Side-chain chemistry at a nanobody interface with proteic killer suppression protein

The site on this bacterial target, proteic killer suppression protein, posed a problem of mixed chemistry. Across its helices and loops, nonpolar side chains lay among both acidic and basic ones, so a binder had to cover greasy surface while accommodating charges of either sign.

Target sequence: MIKSFRDRRTAAIARGTPSRKLPRDIQRTALKKLRQLEAATNLDDLRIPPGNRLEALRGNREGQHSIRINSQWRICFRFHDGDAHDVEIVDYH

Starting nanobody sequence: QLQLVESGGGLVQAGGSMRLSCAASRNIEIFVLGWHRQAPGKQRELVAKIGLFVAYYADSVKGRFTISRDNTKNTVYLQMNSLKVEDTAVYYCAASDLFTGEDYWGQGTQVTVSS

In silico complex, binder last:
């Protein structure tokens, strides 16, 4: 279950509200990935599909994980007790 | 700042059905919503919760209960089918704000299942 969002833009996309600051094609993919994140009960659920490229993050994002939206954009989150926290769409470029 | 008011509880025979409603005082679009229950002498337990996309159910109610939400009416529902005496409890509506983390609770509605 998603328990919190890091920012209002990410939450708005999860509701299906378009954002002018993001390409429209990544918003549809982001919504699909957010649905998968909410349905996950453990981290290993997110290894499928393999295009998620589930990754544990380091440095300033230590303790977070990411799944890919595309080659540039990711969803970052903390995962514990079966829930996703601080969910954020991040530009990795 | 969010008020929750449950309705629809009462007396029902075992095997029967009942629908609980919970009216919220404002928009619920960015809330996780749920139903909890507390039987006499027992601790409050989660029955069902619904996020933005997905619902979760306690094992004891799977296949019998359905949670749903209507964001246009600021309302969350619990459809209860095939009721058992063990389902007798006070049922509480709950909401968690996805930005602040604050939890809100209703006052509860009594459900009594008679044999």
């Amino acid at each position: 279950m998603i328990k919190s969002f890091r920012d209002r833009r990410t939450a708005a996309i999860a509701r299906g509200t378009p954002s002018r600051k993001l390409p429209r094609d990544i918003q549809r993919t982001a919504l699909k990935k957010l649905r998968q994140l909410e349905a996950a009960t453990n981290l290993d659920d997110l290894r499928i599909p393999p295009g998620n490229r589930l990754e544990a993050l380091r440095g300033n994002r230590e303790g977070q994980h990411s799944i890919r939206i595309n080659s540039q954009w990711r969803i970052c989150f903390r995962f514990h007790d079966g829930d996703a926290h601080d969910v954020e769409i991040v530009d990795y470029h | 700042q969010l008020q929750l008011v449950e309705s629809g509880g009462g007396l029902v025979q075992a095997g029967g059905s009942m629908r609980l409603s919970c009216a919220a005082s404002r928009n619920i679009e960015i809330f996780v919503l749920g139903w909890h229950r507390q039987a006499p002498g027992k601790q409050r337990e989660l029955v069902a919760k619904i996020g933005l996309f997905v619902a979760y159910y306690a094992d004891s109610v799977k296949g019998r209960f359905t949670i749903s939400r209507d964001n246009t009416k600021n309302t969350v529902y619990l459809q209860m089918n095939s009721l058992k005496v063990e389902d007798t409890a006070v049922y509480y509506c709950a909401a968690s704000d996805l930005f602040t983390g604050e939890d809100y609770w209703g006052q509860g509605t009594q459900v009594t299942v008679s044999s």

The structures and outcomes described here were all computed, and none came from a measurement. Residues are numbered sequentially along each chain, without an antibody numbering scheme.

In the starting model, the binder's CDR1 loop lay against target Ala11 and Arg15, CDR2 reached the helix bearing Glu38, and CDR3 ran along the target's N-terminal stretch. Each candidate carried one new mutation and was compared with the parent sequence, meaning the best design up to that point.

1. Scoring F53I suggested poorer binding to the target. In CDR2, Phe53 had rested against target Ala14, Leu31, Leu34, Arg35 and Glu38, with its backbone hydrogen-bonded to Glu38. The isoleucine candidate could not be placed reliably, so its contacts were unknown. Isoleucine branches right beside the main chain and may have fitted poorly where the backbone approached Glu38. Phe53 was retained.

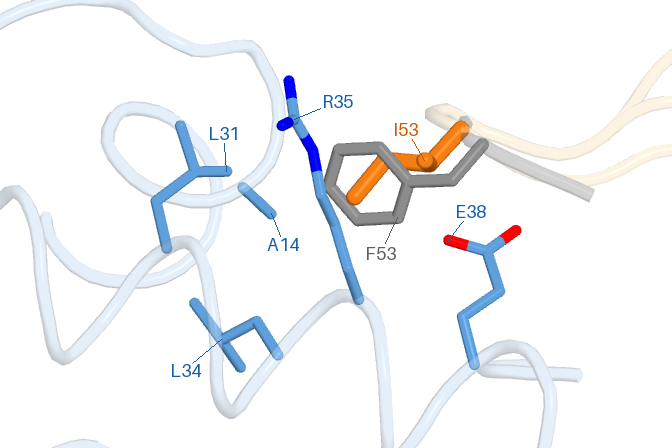
Binder mutation F53I, with the old side chain in gray, the new one in orange, and target Ala14, Leu31, Leu34, Arg35 and Glu38 in blue. These views use one predicted model apiece and draw its polar contacts as dashes; the discussion ignores those that don't recur across predictions.

2. Judged against the parent sequence, the G51S candidate's predicted hold on the target was far looser. Gly51 in CDR2 had only grazed target Met1 and Glu38, and with serine no dependable binding mode emerged. Glycine takes little room and permits backbone angles that other residues resist, and either property may have helped position the loop residues that followed it. The glycine stayed.

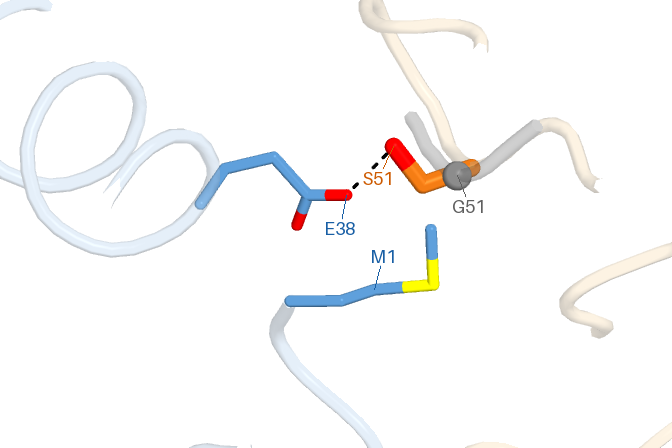
G51S in the binder, beside target Met1 and Glu38.

3. With L52K, the binder was expected to bind much less tightly. Leu52, also in CDR2, had leaned on target Phe5 while its backbone hydrogen-bonded to Glu38. The model found no convincing arrangement for the lysine candidate, which was dropped. A likely reason was the cost of stripping water from a charged amine in a largely nonpolar spot.

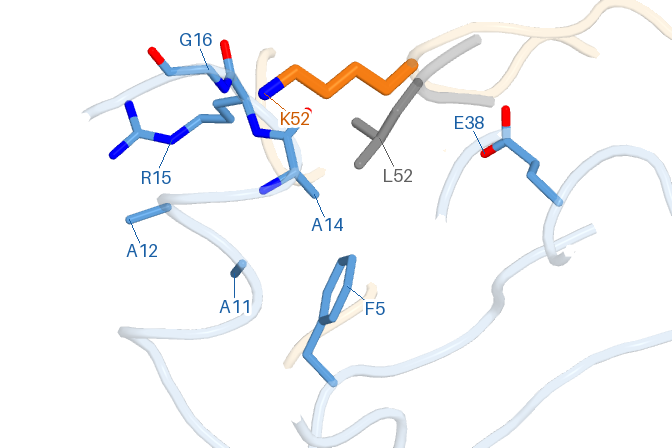
The L52K candidate laid onto the earlier design's pose, with target residues including Phe5, Ala11, Ala14, Arg15 and Glu38.

4. By the model's reckoning, the F53Y candidate was about as good a binder as the parent sequence. Tyrosine preserved the ring's contacts and the backbone bond to target Glu38, and added a hydrogen bond to the backbone of target Ala14. That bond may only have repaid the hydroxyl's lost interactions with water. The parent sequence was unchanged.

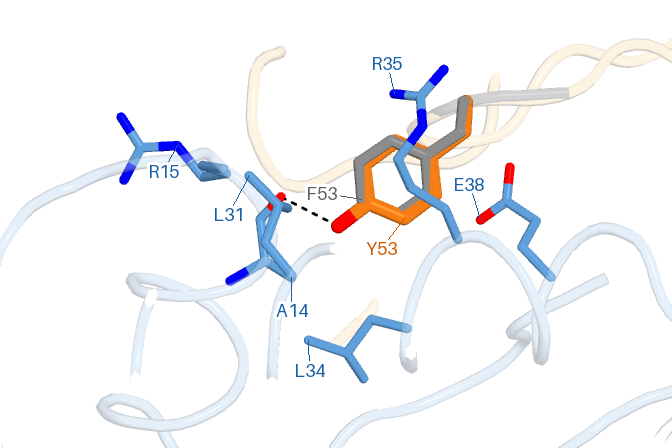
F53Y among target Ala14, Arg15, Leu31, Leu34, Arg35 and Glu38.

5. Scoring F53E pointed to much poorer binding. Where phenylalanine had sat against the target's helices, glutamate gave no trustworthy complex, and it was rejected. In the original arrangement, its carboxylate would have faced nonpolar Leu31 and Leu34 and the like charge of Glu38 on the target, plausibly adding repulsion to the cost of burial.

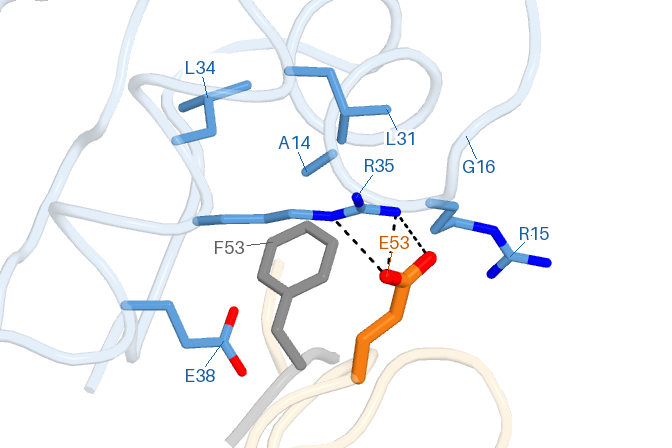
F53E with nearby target residues, including Leu31, Leu34, Arg35 and Glu38.

6. Relative to the parent sequence, the F99L candidate's modelled hold was firmer. Phe99 in CDR3 had touched target Asp7, Arg8 and Ala11, whereas leucine in this model touched only Arg8. The contacts alone did not explain the gain, though a smaller, more adaptable nonpolar side chain may have settled more easily at the start of that helix. F99L was carried forward.

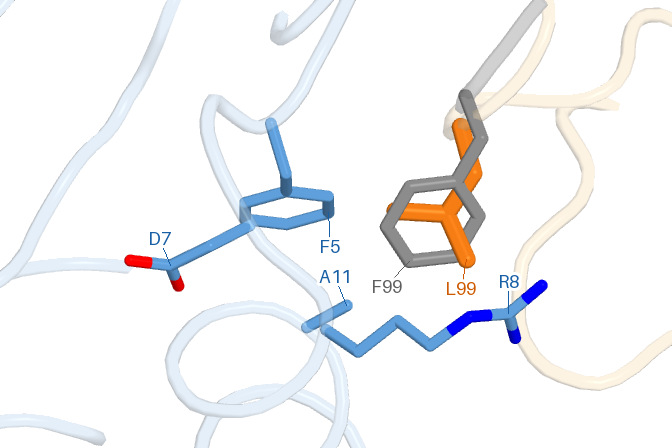
F99L beside target Phe5, Asp7, Arg8 and Ala11.

7. With L98K, binding was expected to be far weaker. Leu98 in CDR3 had lain against target Lys3 and Phe5 and shared a main-chain hydrogen bond with Phe5. The lysine candidate had no well-defined placement. It would have traded a branched hydrocarbon for a positive charge near target Lys3, probably harming both packing and electrostatics. Leucine was kept.

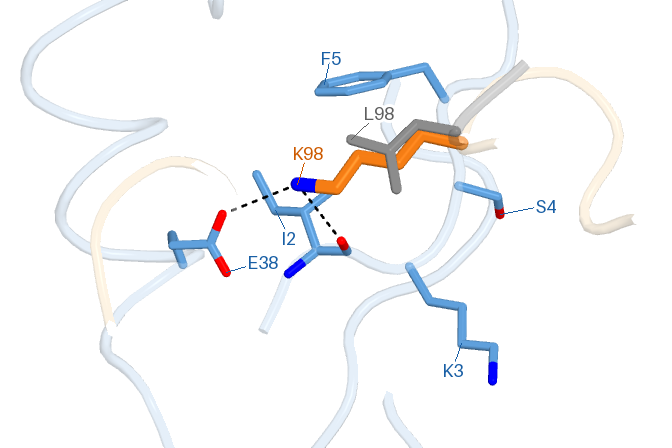
L98K alongside target Ile2, Lys3, Ser4, Phe5 and Glu38.

8. The model rated the Y56K candidate a stronger binder than the parent sequence. Tyr56 in CDR2 had made no consistent contact with the target, while lysine reached target Met1. Its long, flexible hydrocarbon stem could suit methionine while leaving the amine in water, which may have accounted for the gain. Y56K joined F99L in the parent sequence.

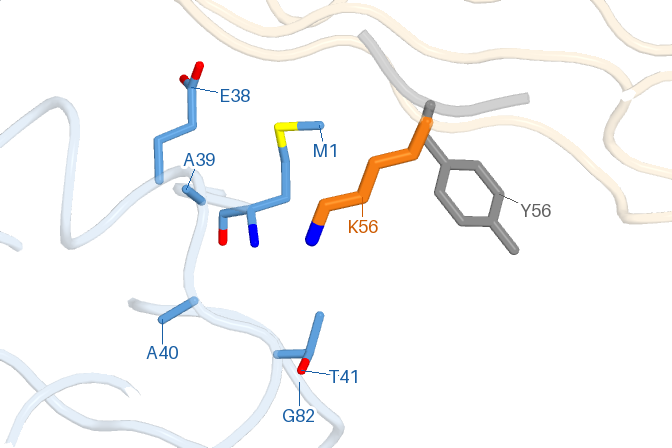
Y56K with target Met1, Glu38, Ala39, Ala40, Thr41 and Gly82.

9. Set against the parent sequence, the L52H candidate had a much looser predicted grip. Leu52 by then contacted target Phe5 and Ala14. Histidine kept Ala14 and the backbone bond to Glu38, but exchanged Phe5 for Arg15. Binder Glu29 and Ile30 lost their own contacts with Arg15, including the Glu29 salt bridge. New polar links appeared from binder Lys49, Lys56 and Ser96 to target Asp83, Ala39 and Lys3, respectively, but evidently did not compensate. As with lysine, a polar group seemed a poor substitute for leucine against Phe5, and the mutation was discarded.

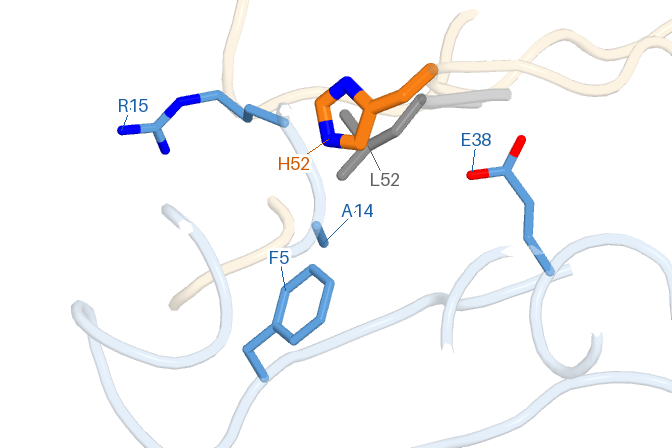
L52H near target Phe5, Ala14, Arg15 and Glu38.

10. With E29D, the binder was expected to bind about as tightly as before. Glu29 in CDR1 had both rested on target Arg15 and formed a salt bridge with it. The shorter aspartate stayed in contact but lost the bridge. That ion pair apparently contributed little, as often happens where water competes for the charges. Glu29 remained.

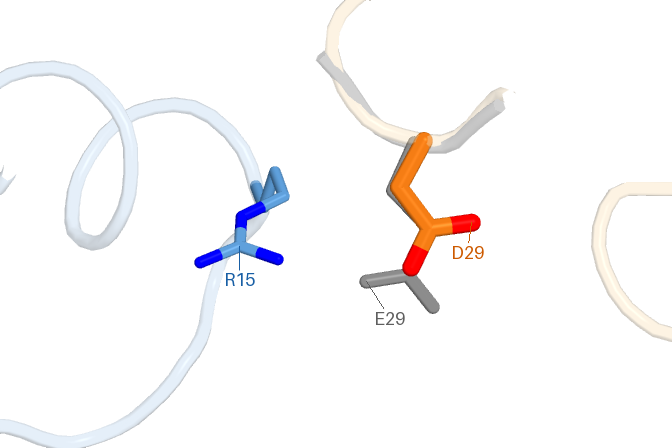
E29D opposite target Arg15.

11. In the model's estimate, the F53S candidate was roughly the equal of the parent sequence. Serine gave up the ring's packing, kept the backbone bond to target Glu38 and added a side-chain hydrogen bond to it, while binder Val54 lost its backbone bond to the same residue. The new polar contact may have offset the losses. An aromatic ring thus looked dispensable, at least in this background, suggesting that isoleucine and glutamate had suffered from the shape or charge they introduced. The parent sequence kept Phe53.

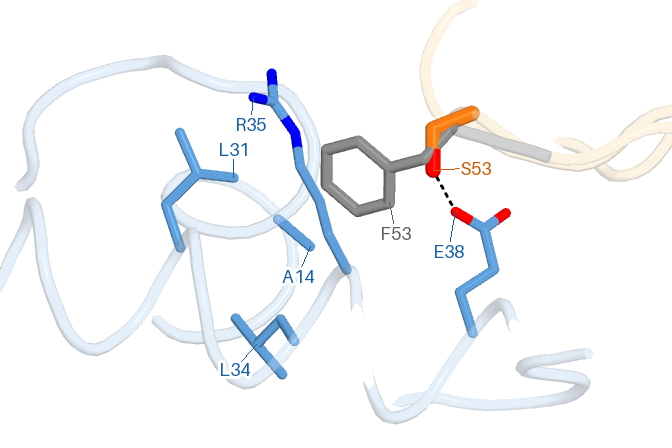
F53S facing target Ala14, Leu31, Leu34, Arg35 and Glu38.

12. Scoring L98N suggested weaker binding. Asparagine held on to target Phe5 through both packing and the main-chain bond, but no longer touched Lys3. Elsewhere, binder Lys49 gained a salt bridge to target Asp83 and binder Val54 met target Met1, while the bridge from binder Glu29 to target Arg15 disappeared. The polar amide probably covered this patch less well than leucine, and it was not adopted.

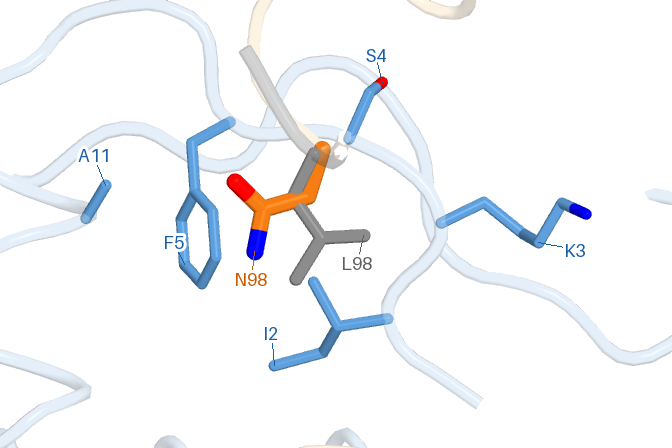
L98N next to target Ile2, Lys3, Ser4, Phe5 and Ala11.

13. Compared with the parent sequence, the L99Y candidate's computed hold was looser. Leu99 at this stage touched target Arg8 and Ala11, and tyrosine added Asp7, restoring the contacts that phenylalanine had made. Both aromatic residues therefore reached Asp7 and both ranked below leucine, hinting that a bulky ring crowded that carboxylate or shielded it from water. Leu99 stayed.

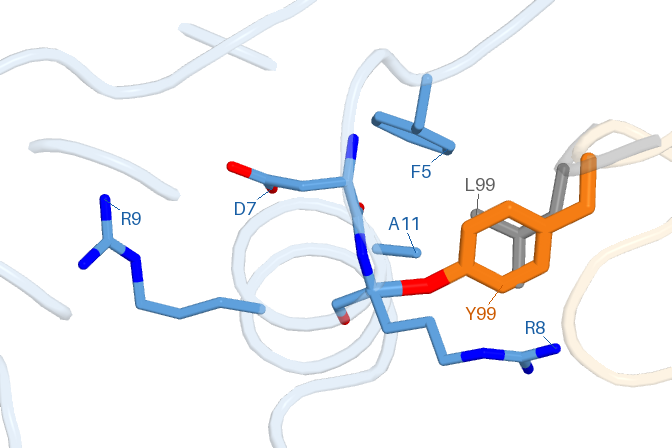
L99Y against target Phe5, Asp7, Arg8, Arg9 and Ala11.

14. With V54W, the nanobody was predicted to bind far less tightly. Val54 in CDR2 had nestled against target Glu38 and Ala39, with a backbone hydrogen bond to Glu38. Tryptophan left the docking uncertain. Its large indole probably could not fit without pushing the loop away from the helix, and valine was retained.

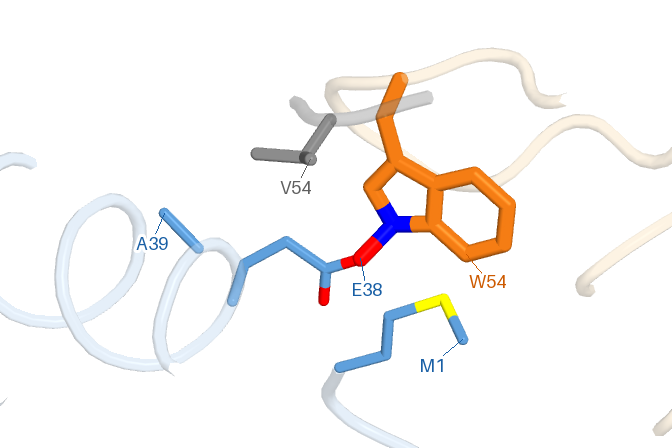
V54W close to target Met1, Glu38 and Ala39.

15. By the model's reckoning, the V32E candidate was a stronger binder than the parent sequence. Val32 in CDR1 had contacted target Met1. Glutamate preserved that contact and added a salt bridge to target Lys3. Because binder Lys49 also lay near Lys3, the carboxylate may have eased an otherwise repulsive meeting of positive charges. V32E was carried forward.

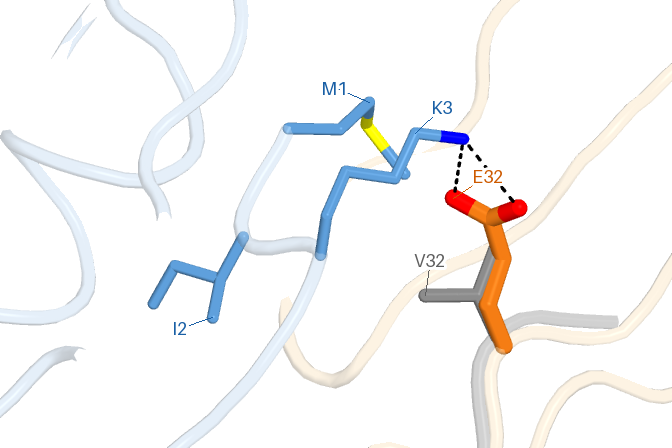
V32E with target Met1, Ile2 and Lys3.

16. Scoring L98G indicated far poorer binding. Glycine kept the main-chain bond to target Phe5 but had no side chain to lay against Lys3 or Phe5. Binder Ile30 and Leu99 also lost contact with target Phe5 and Ala11, respectively. Binder Glu32 gained packing on Lys3, and binder Lys49 no longer sat close to that charge, but neither change made up the difference. The backbone bond thus seemed insufficient without nonpolar bulk beside it, and Leu98 was kept.

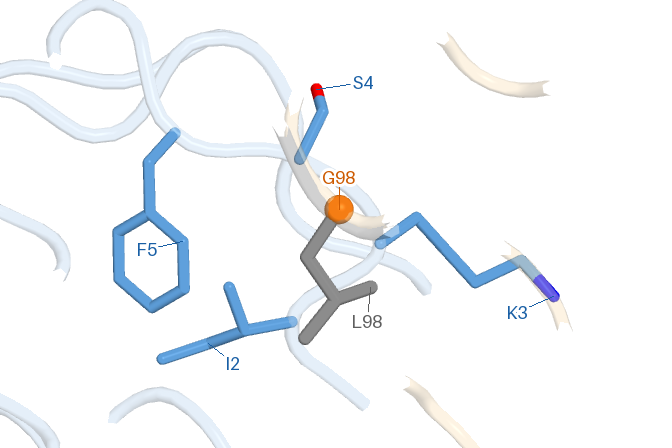
L98G beside target Ile2, Lys3, Ser4 and Phe5.

The highest-ranked design of the series combined V32E, Y56K and F99L. It ranked far above the starting nanobody, and its interface was predicted with confidence.

Final sequence: QLQLVESGGGLVQAGGSMRLSCAASRNIEIFELGWHRQAPGKQRELVAKIGLFVAKYADSVKGRFTISRDNTKNTVYLQMNSLKVEDTAVYYCAASDLLTGEDYWGQGTQVTVSS

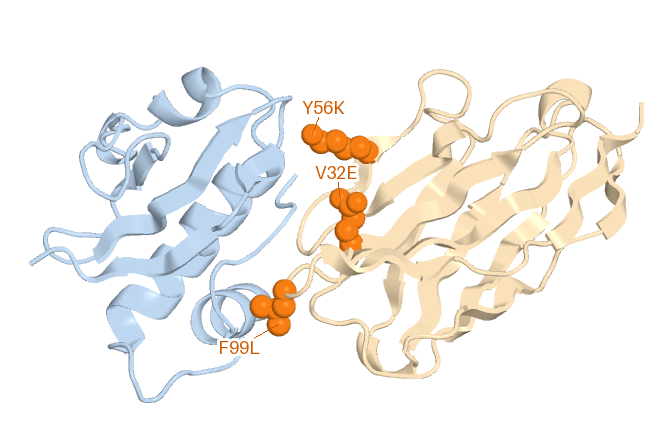
The whole final complex, with the target in pale blue, the binder in pale orange, and the side chains that differ from the start as orange spheres.

Taken together, the predictions favored a binder organized around target Phe5 and Glu38. Phe5 was best served by leucines at binder positions 52 and 98, where every charged, polar or truncated replacement tried fared worse. Glu38 was held by the backbone of binder residues 52 to 54, an arrangement that appeared to need glycine at 51 and a compact side chain such as valine at 54. Position 53 accepted phenylalanine, tyrosine or serine, but disfavored branched isoleucine and acidic glutamate.

Around that core, the predictions preferred glutamate at binder position 32 to pair with target Lys3, lysine at 56 to reach target Met1, and leucine over an aromatic ring at 99. Either acidic residue served at 29, which together with binder Ile30 covered target Arg15. The changes most strongly disfavored were added bulk at 51 or 54, negative charge at 53 beside target Glu38, and loss of the nonpolar cover over target Phe5.